# A helical minibinder against a DNA-binding protein from Actinomycetota

The binder covers a patch of β-strands and adjoining loops on a DNA-binding protein from Actinomycetota. Nonpolar and aromatic side chains share this surface with several arginines. The structures and outcomes described here are predictions from a model, and none has been checked by experiment.

Target sequence: MAFRKAVQRLTTPVDELDREDLAAFCSARGFVPIPSIEPRTRVSTGGEVRSVRIVPRAGAPALEVTFSDGNASATAVFLGRRKIAGMAAGRKLAVTGMVALDGKQLMLYNPEYTFIG

Starting binder: QQEKLSEAEFIERMERNFYAFLREMGAEFGGEESFFSSSSSLSSSDASFIAELRRSFQSNYRDAWREYQQ

The predicted pose of the binder on its target:
């Protein structure tokens, strides 16, 4: 078991290994898997930040934080903010809030968040 | 030189941003009136969703203010 998994990791592309490790990390913390989230529900989920962008919304800045749980991605949107200290690609975080669907992207608007590290 | 807002002015700005955002969402749902009218036929699921969004927005006011001052 352990030897076969170790060999599999040595022959697996790095991005697949990162995805599997991230999925295990999120599963161990009890995050709702992003693919199973239903819009218009309140969820506690999380993952690893992949990008942080400032995007205008309704004439004001919004900080858009896209994160992945190893299975899919979602975006936390912080209306009226240009930065959040510590929010950067590679950061692990937990988010809790209401989920909406914007096109095919799951969005959490002004969720509660906690950095994991 | 950009002047810094007072806390009261900052919170008012944040409230204006939230309502502008709701106005955009109302256009996506086909009617702005359904989000803003206190006596409208806004569905209970839409009202609950908006109330939850507002609570989420308000819970971040203190943190947003602290970040703004830096």
């Amino acid at each position: 078991m352990a030897f076969r998994k170790a060999v599999q990791r040595l022959t697996t592309p790095v991005d697949e290994l990162d995805r599997e490790d991230l999925a295990a990390f999120c599963s161990a913390r009890g995050f709702v898997p992003i693919p199973s989230i239903e819009p218009r529900t309140r969820v506690s989920t999380g993952g690893e930040v992949r990008s942080v962008r400032i995007v205008p919304r309704a004439g004001a800045p919004a900080l858009e934080v896209t994160f992945s749980d190893g299975n899919a991605s979602a975006t936390a949107v912080f209306l009226g903010r240009r930065k959040i200290a510590g929010m950067a690609a590679g950061r692990k975080l937990a988010v809790t809030g209401m989920v909406a669907l914007d096109g095919k992207q799951l969005m959490l608007y002004n969720p509660e968040y906690t950095f994991i590290g | 030189q950009q002047e810094k807002l007072s806390e009261a002015e900052f919170i008012e700005r944040m409230e204006r941003n939230f309502y502008a955002f709701l106005r955009e969402m109302g256009a996506e749902f086909g009617g702005e009136e359904s989000f803003f009218s206190s006596s409208s036929s806004l569905s209970s699921s839409d009202a609950s969703f908006i109330a939850e969004l507002r609570r989420s927005f308000q819970s971040n006011y203190r943190d947003a203010w602290r970040e703004y001052q830096q």

Binder helix 1 lies along target A58, A60, L79, G80 and Y109. Helix 2 runs from target R40 and R42, past M98 and N110, to R81. Each variant is built on the current lead, initially the starting binder, and compared with it. Substitutions always refer to the binder.

## The edges of the interface

A20R in helix 1, together with E67H in helix 2, gives a poorer predicted binder. A20 originally grazes target A58, while E67 lies at the fringe of target R81, K83 and I84. The variant has no reliable pose, so its contacts cannot be read. Both substitutions make the binder less negative against a basic surface, but their effects cannot be separated.

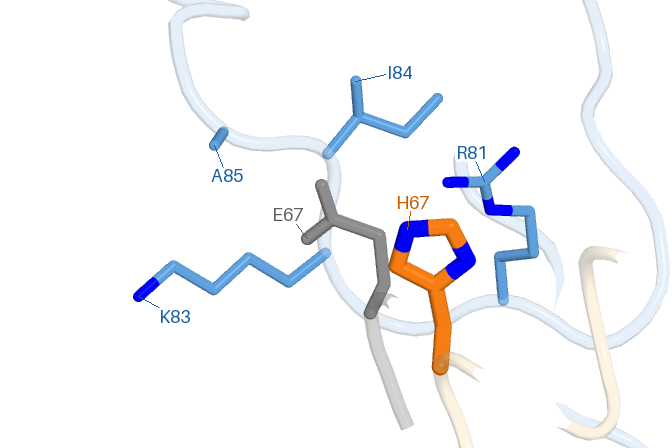
E67H beside target R81, K83, I84 and A85, with the old side chain gray, the new one orange and target residues blue. These views use one predicted model apiece and draw its polar contacts as dashes; only those that persist from model to model count as bonds in the text.

With E24D and E67R, the modelled interaction gets weaker. Again the model cannot place the binder with confidence. In the current lead, E24 of helix 1 hydrogen-bonds to the backbone of target A58. Aspartate may be too short to reach it, and R67 may repel target R81 and K83; either could be responsible.

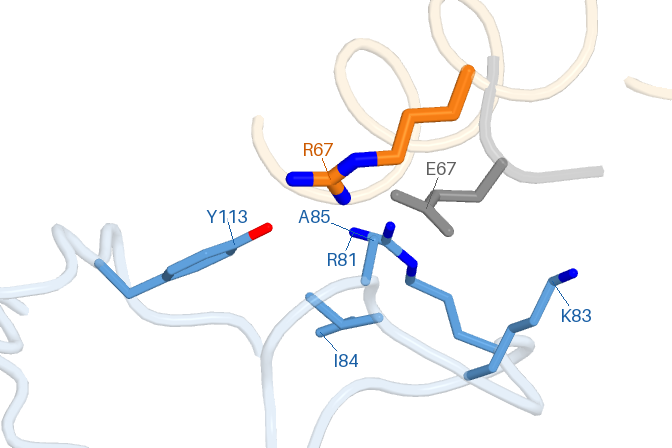
E67R laid onto the earlier design's pose, near target R81, K83, I84, A85 and Y113.

E28S, in the binder's loop, leaves the score about level. E28 sits near the like-charged target D102, whereas serine makes no lasting contact. Any repulsion there seems to cost little, and the starting binder remains the current lead.

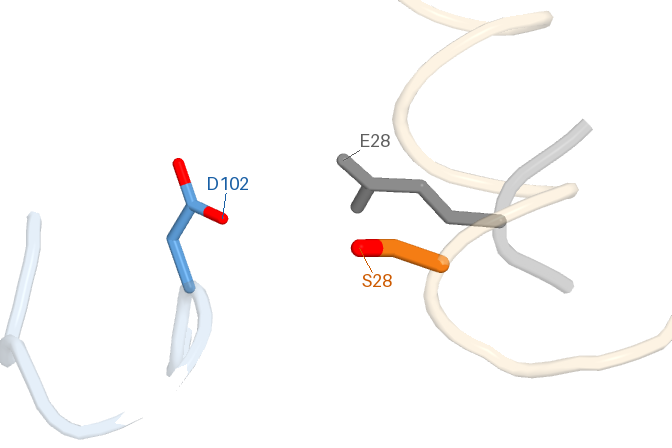
E28S and target D102.

## Helix 2 and the target's N110 region

S56G yields a better predicted binder and becomes the current lead. Serine rests against target N110, which glycine only brushes. Glycine usually destabilizes a helix, but removing the side chain may let helix 2 settle more comfortably here.

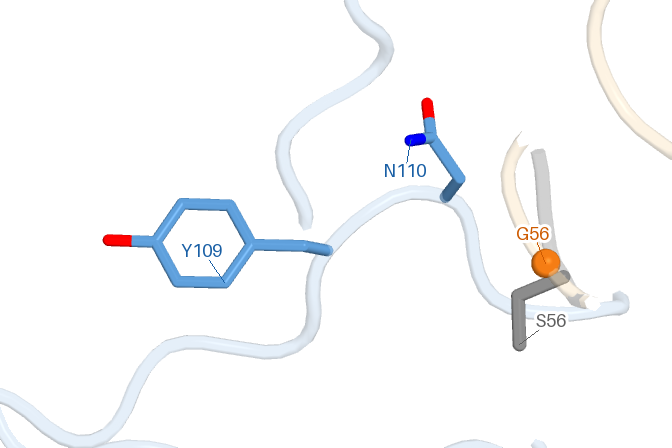
S56G beside target Y109 and N110.

The modelled interaction gets stronger with S59Y, which is carried forward. Serine has no steady partner, but the larger tyrosine lies against target E112. One turn along, binder D63 gains a salt bridge to target R81 and both packs against and hydrogen-bonds to target Y113, while binder E28 is no longer close to target D102. The ring probably helps seat this stretch of helix.

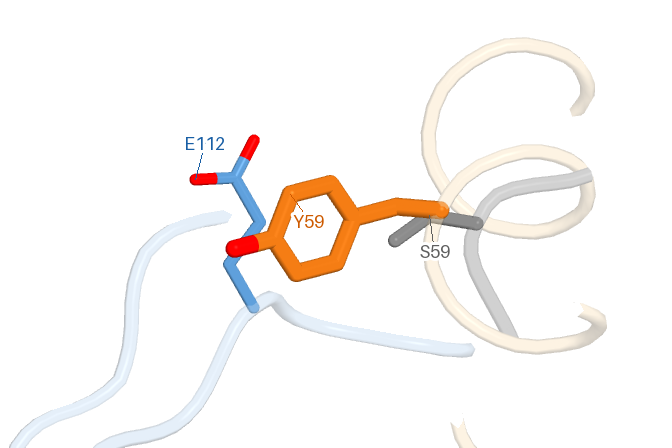
S59Y and target E112.

## The aromatic face and its neighbours

F21Y in helix 1, combined with D63N, is inferior by the score. Y21 keeps the phenylalanine's packing against target L79 and Y109, reaches target R57 and adds a hydrogen bond to Y109. Neutral N63, however, gives up the salt bridge to R81 and the hydrogen bond to Y113. That loss is a plausible cause, although neither substitution is tried alone.

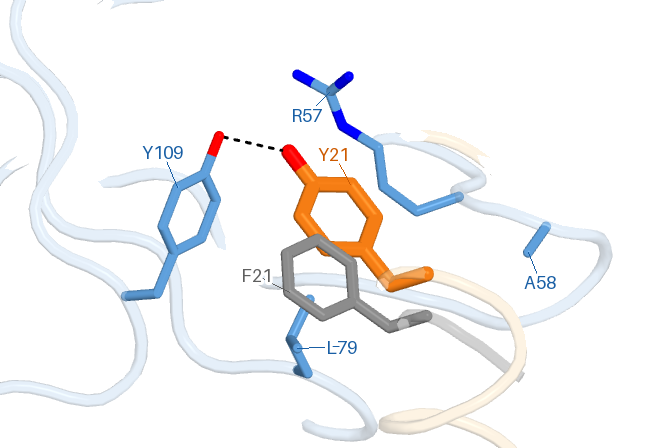
F21Y among target R57, A58, L79 and Y109.

A27F, in the loop, makes the design less likely to bind, by the model. Alanine has no stable target contact, and phenylalanine only skims target R40. Binder L53 gains target M98, but binder F29 leaves R40 and D63 loses Y113, apparently a poor exchange.

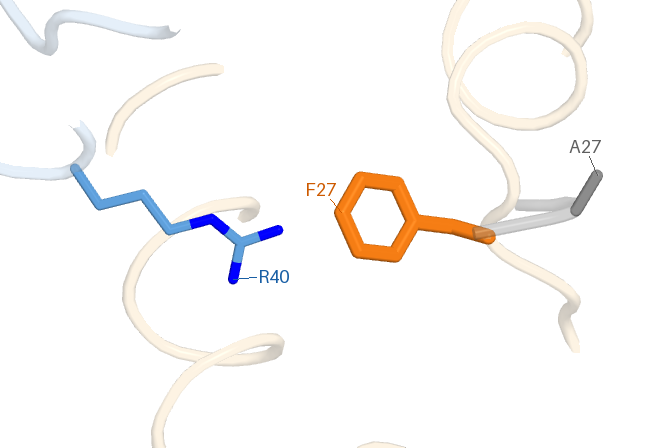
A27F near target R40, with the old binder laid onto the new pose.

Pairing A27F with F57D in helix 2 is superior by the score, and both enter the current lead. The changes around F27, F29 and L53 recur, but D63 now keeps Y113. F57, which touched target L79 in the starting binder, by this stage only brushes target N110, as does D57. Since A27F alone is unfavorable, the gain points to F57D, at least in this pairing. Aspartate may suit the position better than an underused nonpolar ring.

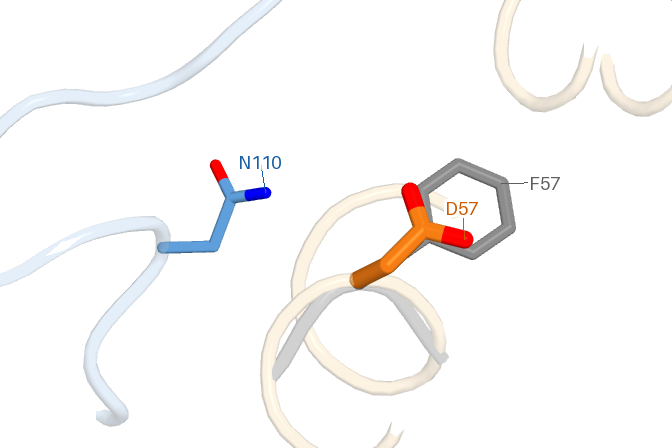
F57D beside target N110.

F49N in helix 2 produces a much poorer predicted binder. The phenylalanine spans target R40, M98 and A100, whereas asparagine retains only M98. A small polar amide presumably cannot replace a ring covering this largely nonpolar patch.

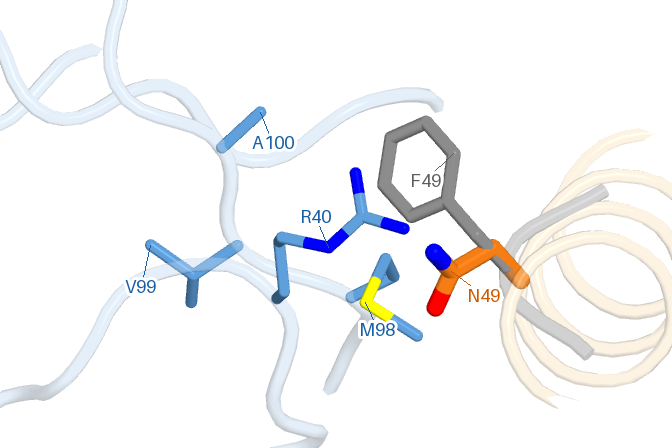
F49N among target R40, M98, V99 and A100.

## Positions away from the target

S34D makes no appreciable difference to predicted binding and is not kept. Neither residue at this loop position holds a contact with the target.

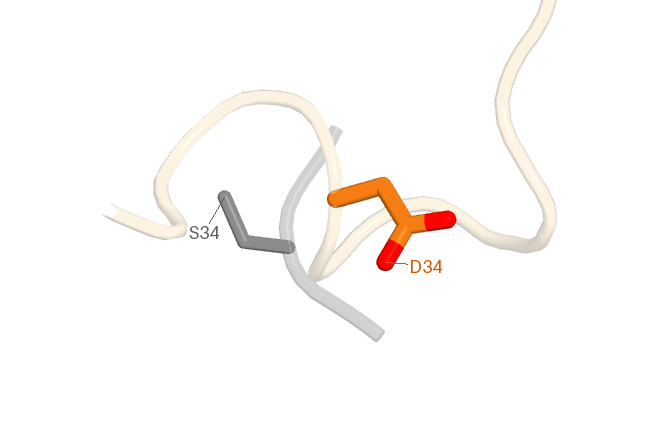
S34D, with no target residue close enough to be drawn.

R16K in helix 1 also scores about the same, so R16 stays. The positive charge is conserved, and neither side chain engages the target.

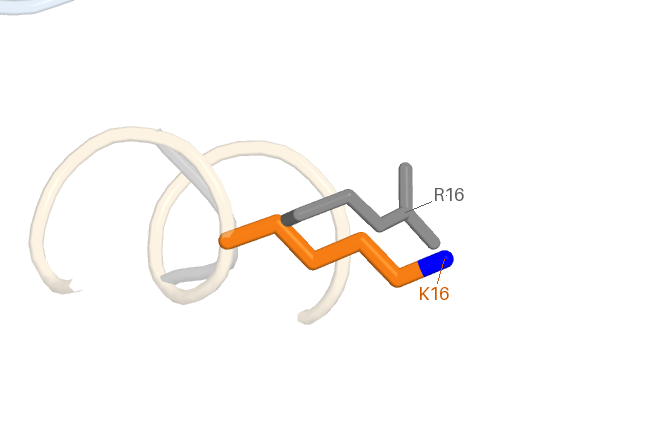
R16K, with no target residue within drawing range.

With Q58E in helix 2, the design is more likely to bind, by the model, and becomes the current lead. Neither glutamine nor glutamate has a steady target partner, so the contacts do not explain the gain. Added negative charge may complement the basic surface at a distance.

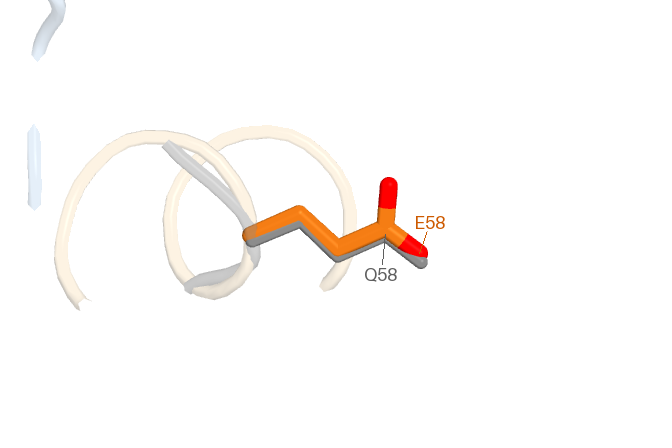
Q58E, with no target residue near enough to show.

## Polar contacts and packing along both helices

E24L makes the modelled interaction much weaker. Leucine cannot form the glutamate's hydrogen bond to the backbone of target A58 and lies against target D102 instead. Other contacts rearrange: binder N17 moves from target A60 to L79, binder F21 moves from L79 to A100, and F49 loses A100. E24 therefore appears to hold helix 1 in register.

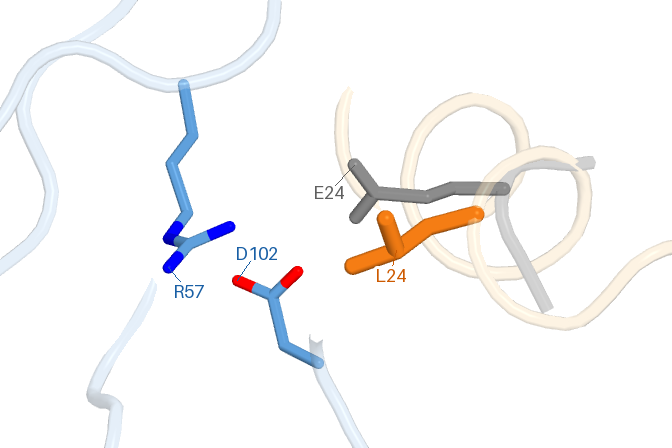
E24L with target R57 and D102, the old binder laid onto the new pose.

D57T is a poorer predicted binder. Threonine packs against target N110 and hydrogen-bonds to it, which aspartate does not, but binder Y59 loses the contact it has by now made with target P111. A new local bond may not make up for disturbed packing nearby or for the lost negative charge.

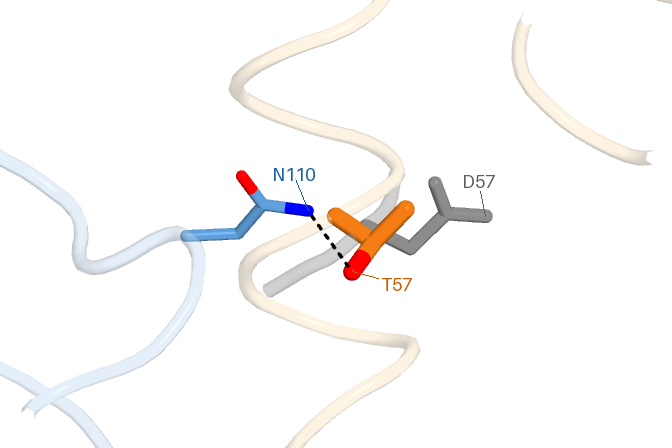
D57T beside target N110.

By the score, R55T in helix 2 is far inferior. R55 lies against target R42 despite their like charges, as the flat ends of arginines can, while threonine has no lasting contact. D57 gains a hydrogen bond to N110 and binder N60 meets target R81, but Y59 loses its hydrogen bond to the backbone of Y113. The long arginine seems to help position this helix.

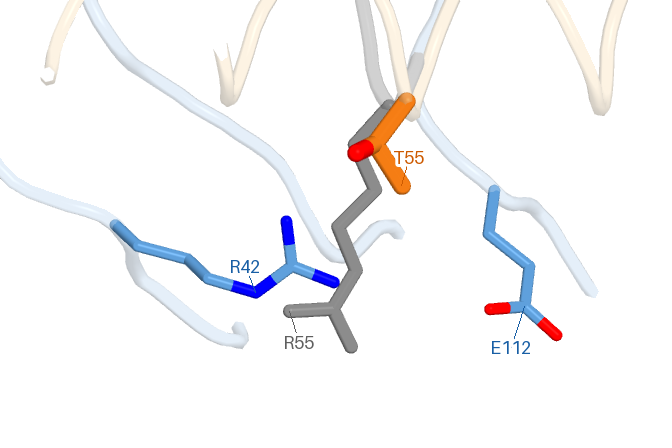
R55T near target R42 and E112.

F18L in helix 1 with L53F in helix 2 is much less likely to bind, by the model. F18 only grazes target L79 and N110, whereas L18 rests on target Y109. F53 contacts the same M98 and Y109 as leucine. Helix 1 appears to shift: E24 gains a salt bridge to target R57 and binder M25 reaches A100, but N17 trades A60 for L79, F21 leaves L79, and E24 no longer lies against A58. Either size change could be the cause.

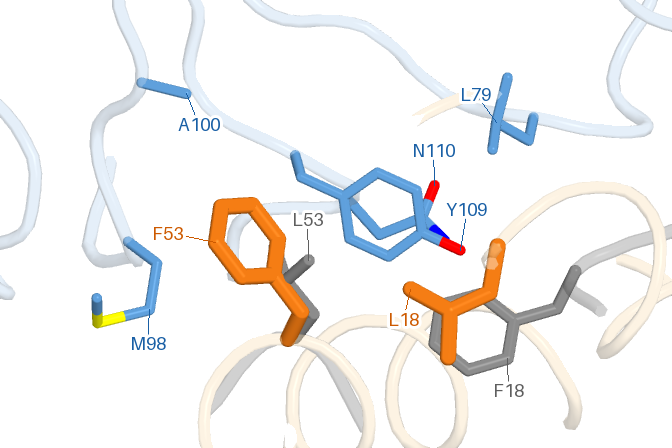
L53F and F18L among target L79, M98, A100, Y109 and N110.

The modelled interaction gets much weaker with D57M. Methionine, like aspartate, only brushes N110. N60 gains a hydrogen bond to the N110 backbone, but R55 loses R42, and Y59 loses both P111 and its bond to the Y113 backbone. Aspartate outperforms phenylalanine, threonine and methionine in these comparisons, which suggests that its charge matters more than direct contact.

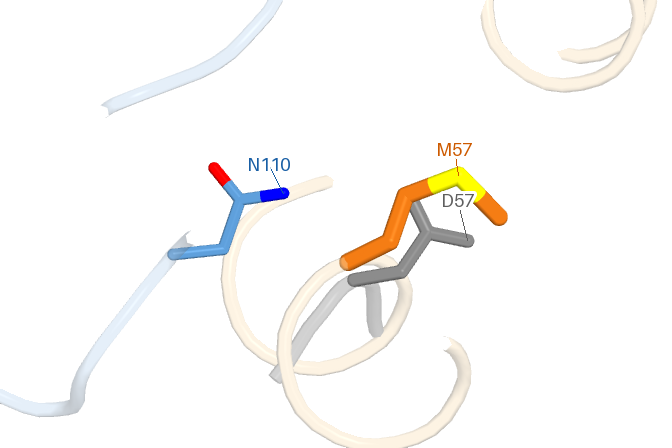
D57M beside target N110.

## What this target wants from a binder

The best design carries A27F, S56G, F57D, Q58E and S59Y. It is a far better predicted binder than the starting sequence, and its interface is modelled with confidence.

Best design: QQEKLSEAEFIERMERNFYAFLREMGFEFGGEESFFSSSSSLSSSDASFIAELRRGDEYNYRDAWREYQQ

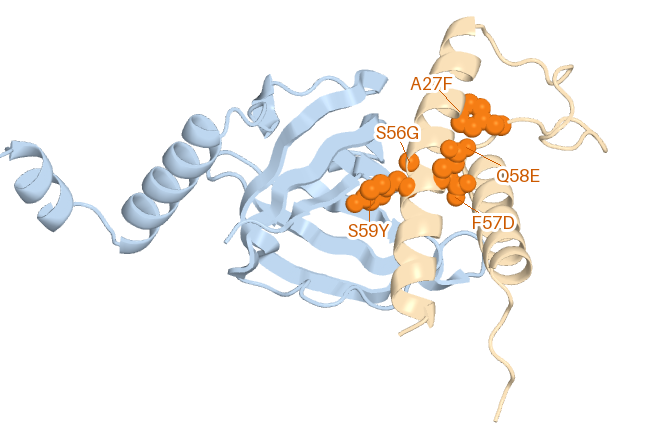
The whole final complex, with the target pale blue, the binder pale orange and side chains that differ from the start as orange spheres.

The predictions favor a nonpolar center, with binder F49 over target R40, M98 and A100, L53 against M98 and Y109, and F21 against L79 and Y109. Acidic binder residues meet the basic rim: D46 pairs with target R40, E52 with R42, D63 with R81, and E67 with R81 and K83. Of these positions, only 49 is probed by a single substitution.

The model also prefers glutamate at binder position 24 to reach the A58 backbone, arginine at 55 against R42, and tyrosine at 59 along target P111, E112 and Y113. Glycine at 56 and acidic residues at 57 and 58 are favored despite little direct contact, while positions 16, 28 and 34 tolerate the changes tried.

The predictions argue against a small polar residue at 49, leucine at 24, threonine at 55 and uncharged residues at 57. They also discourage gaining a local contact at the expense of established ones along either helix.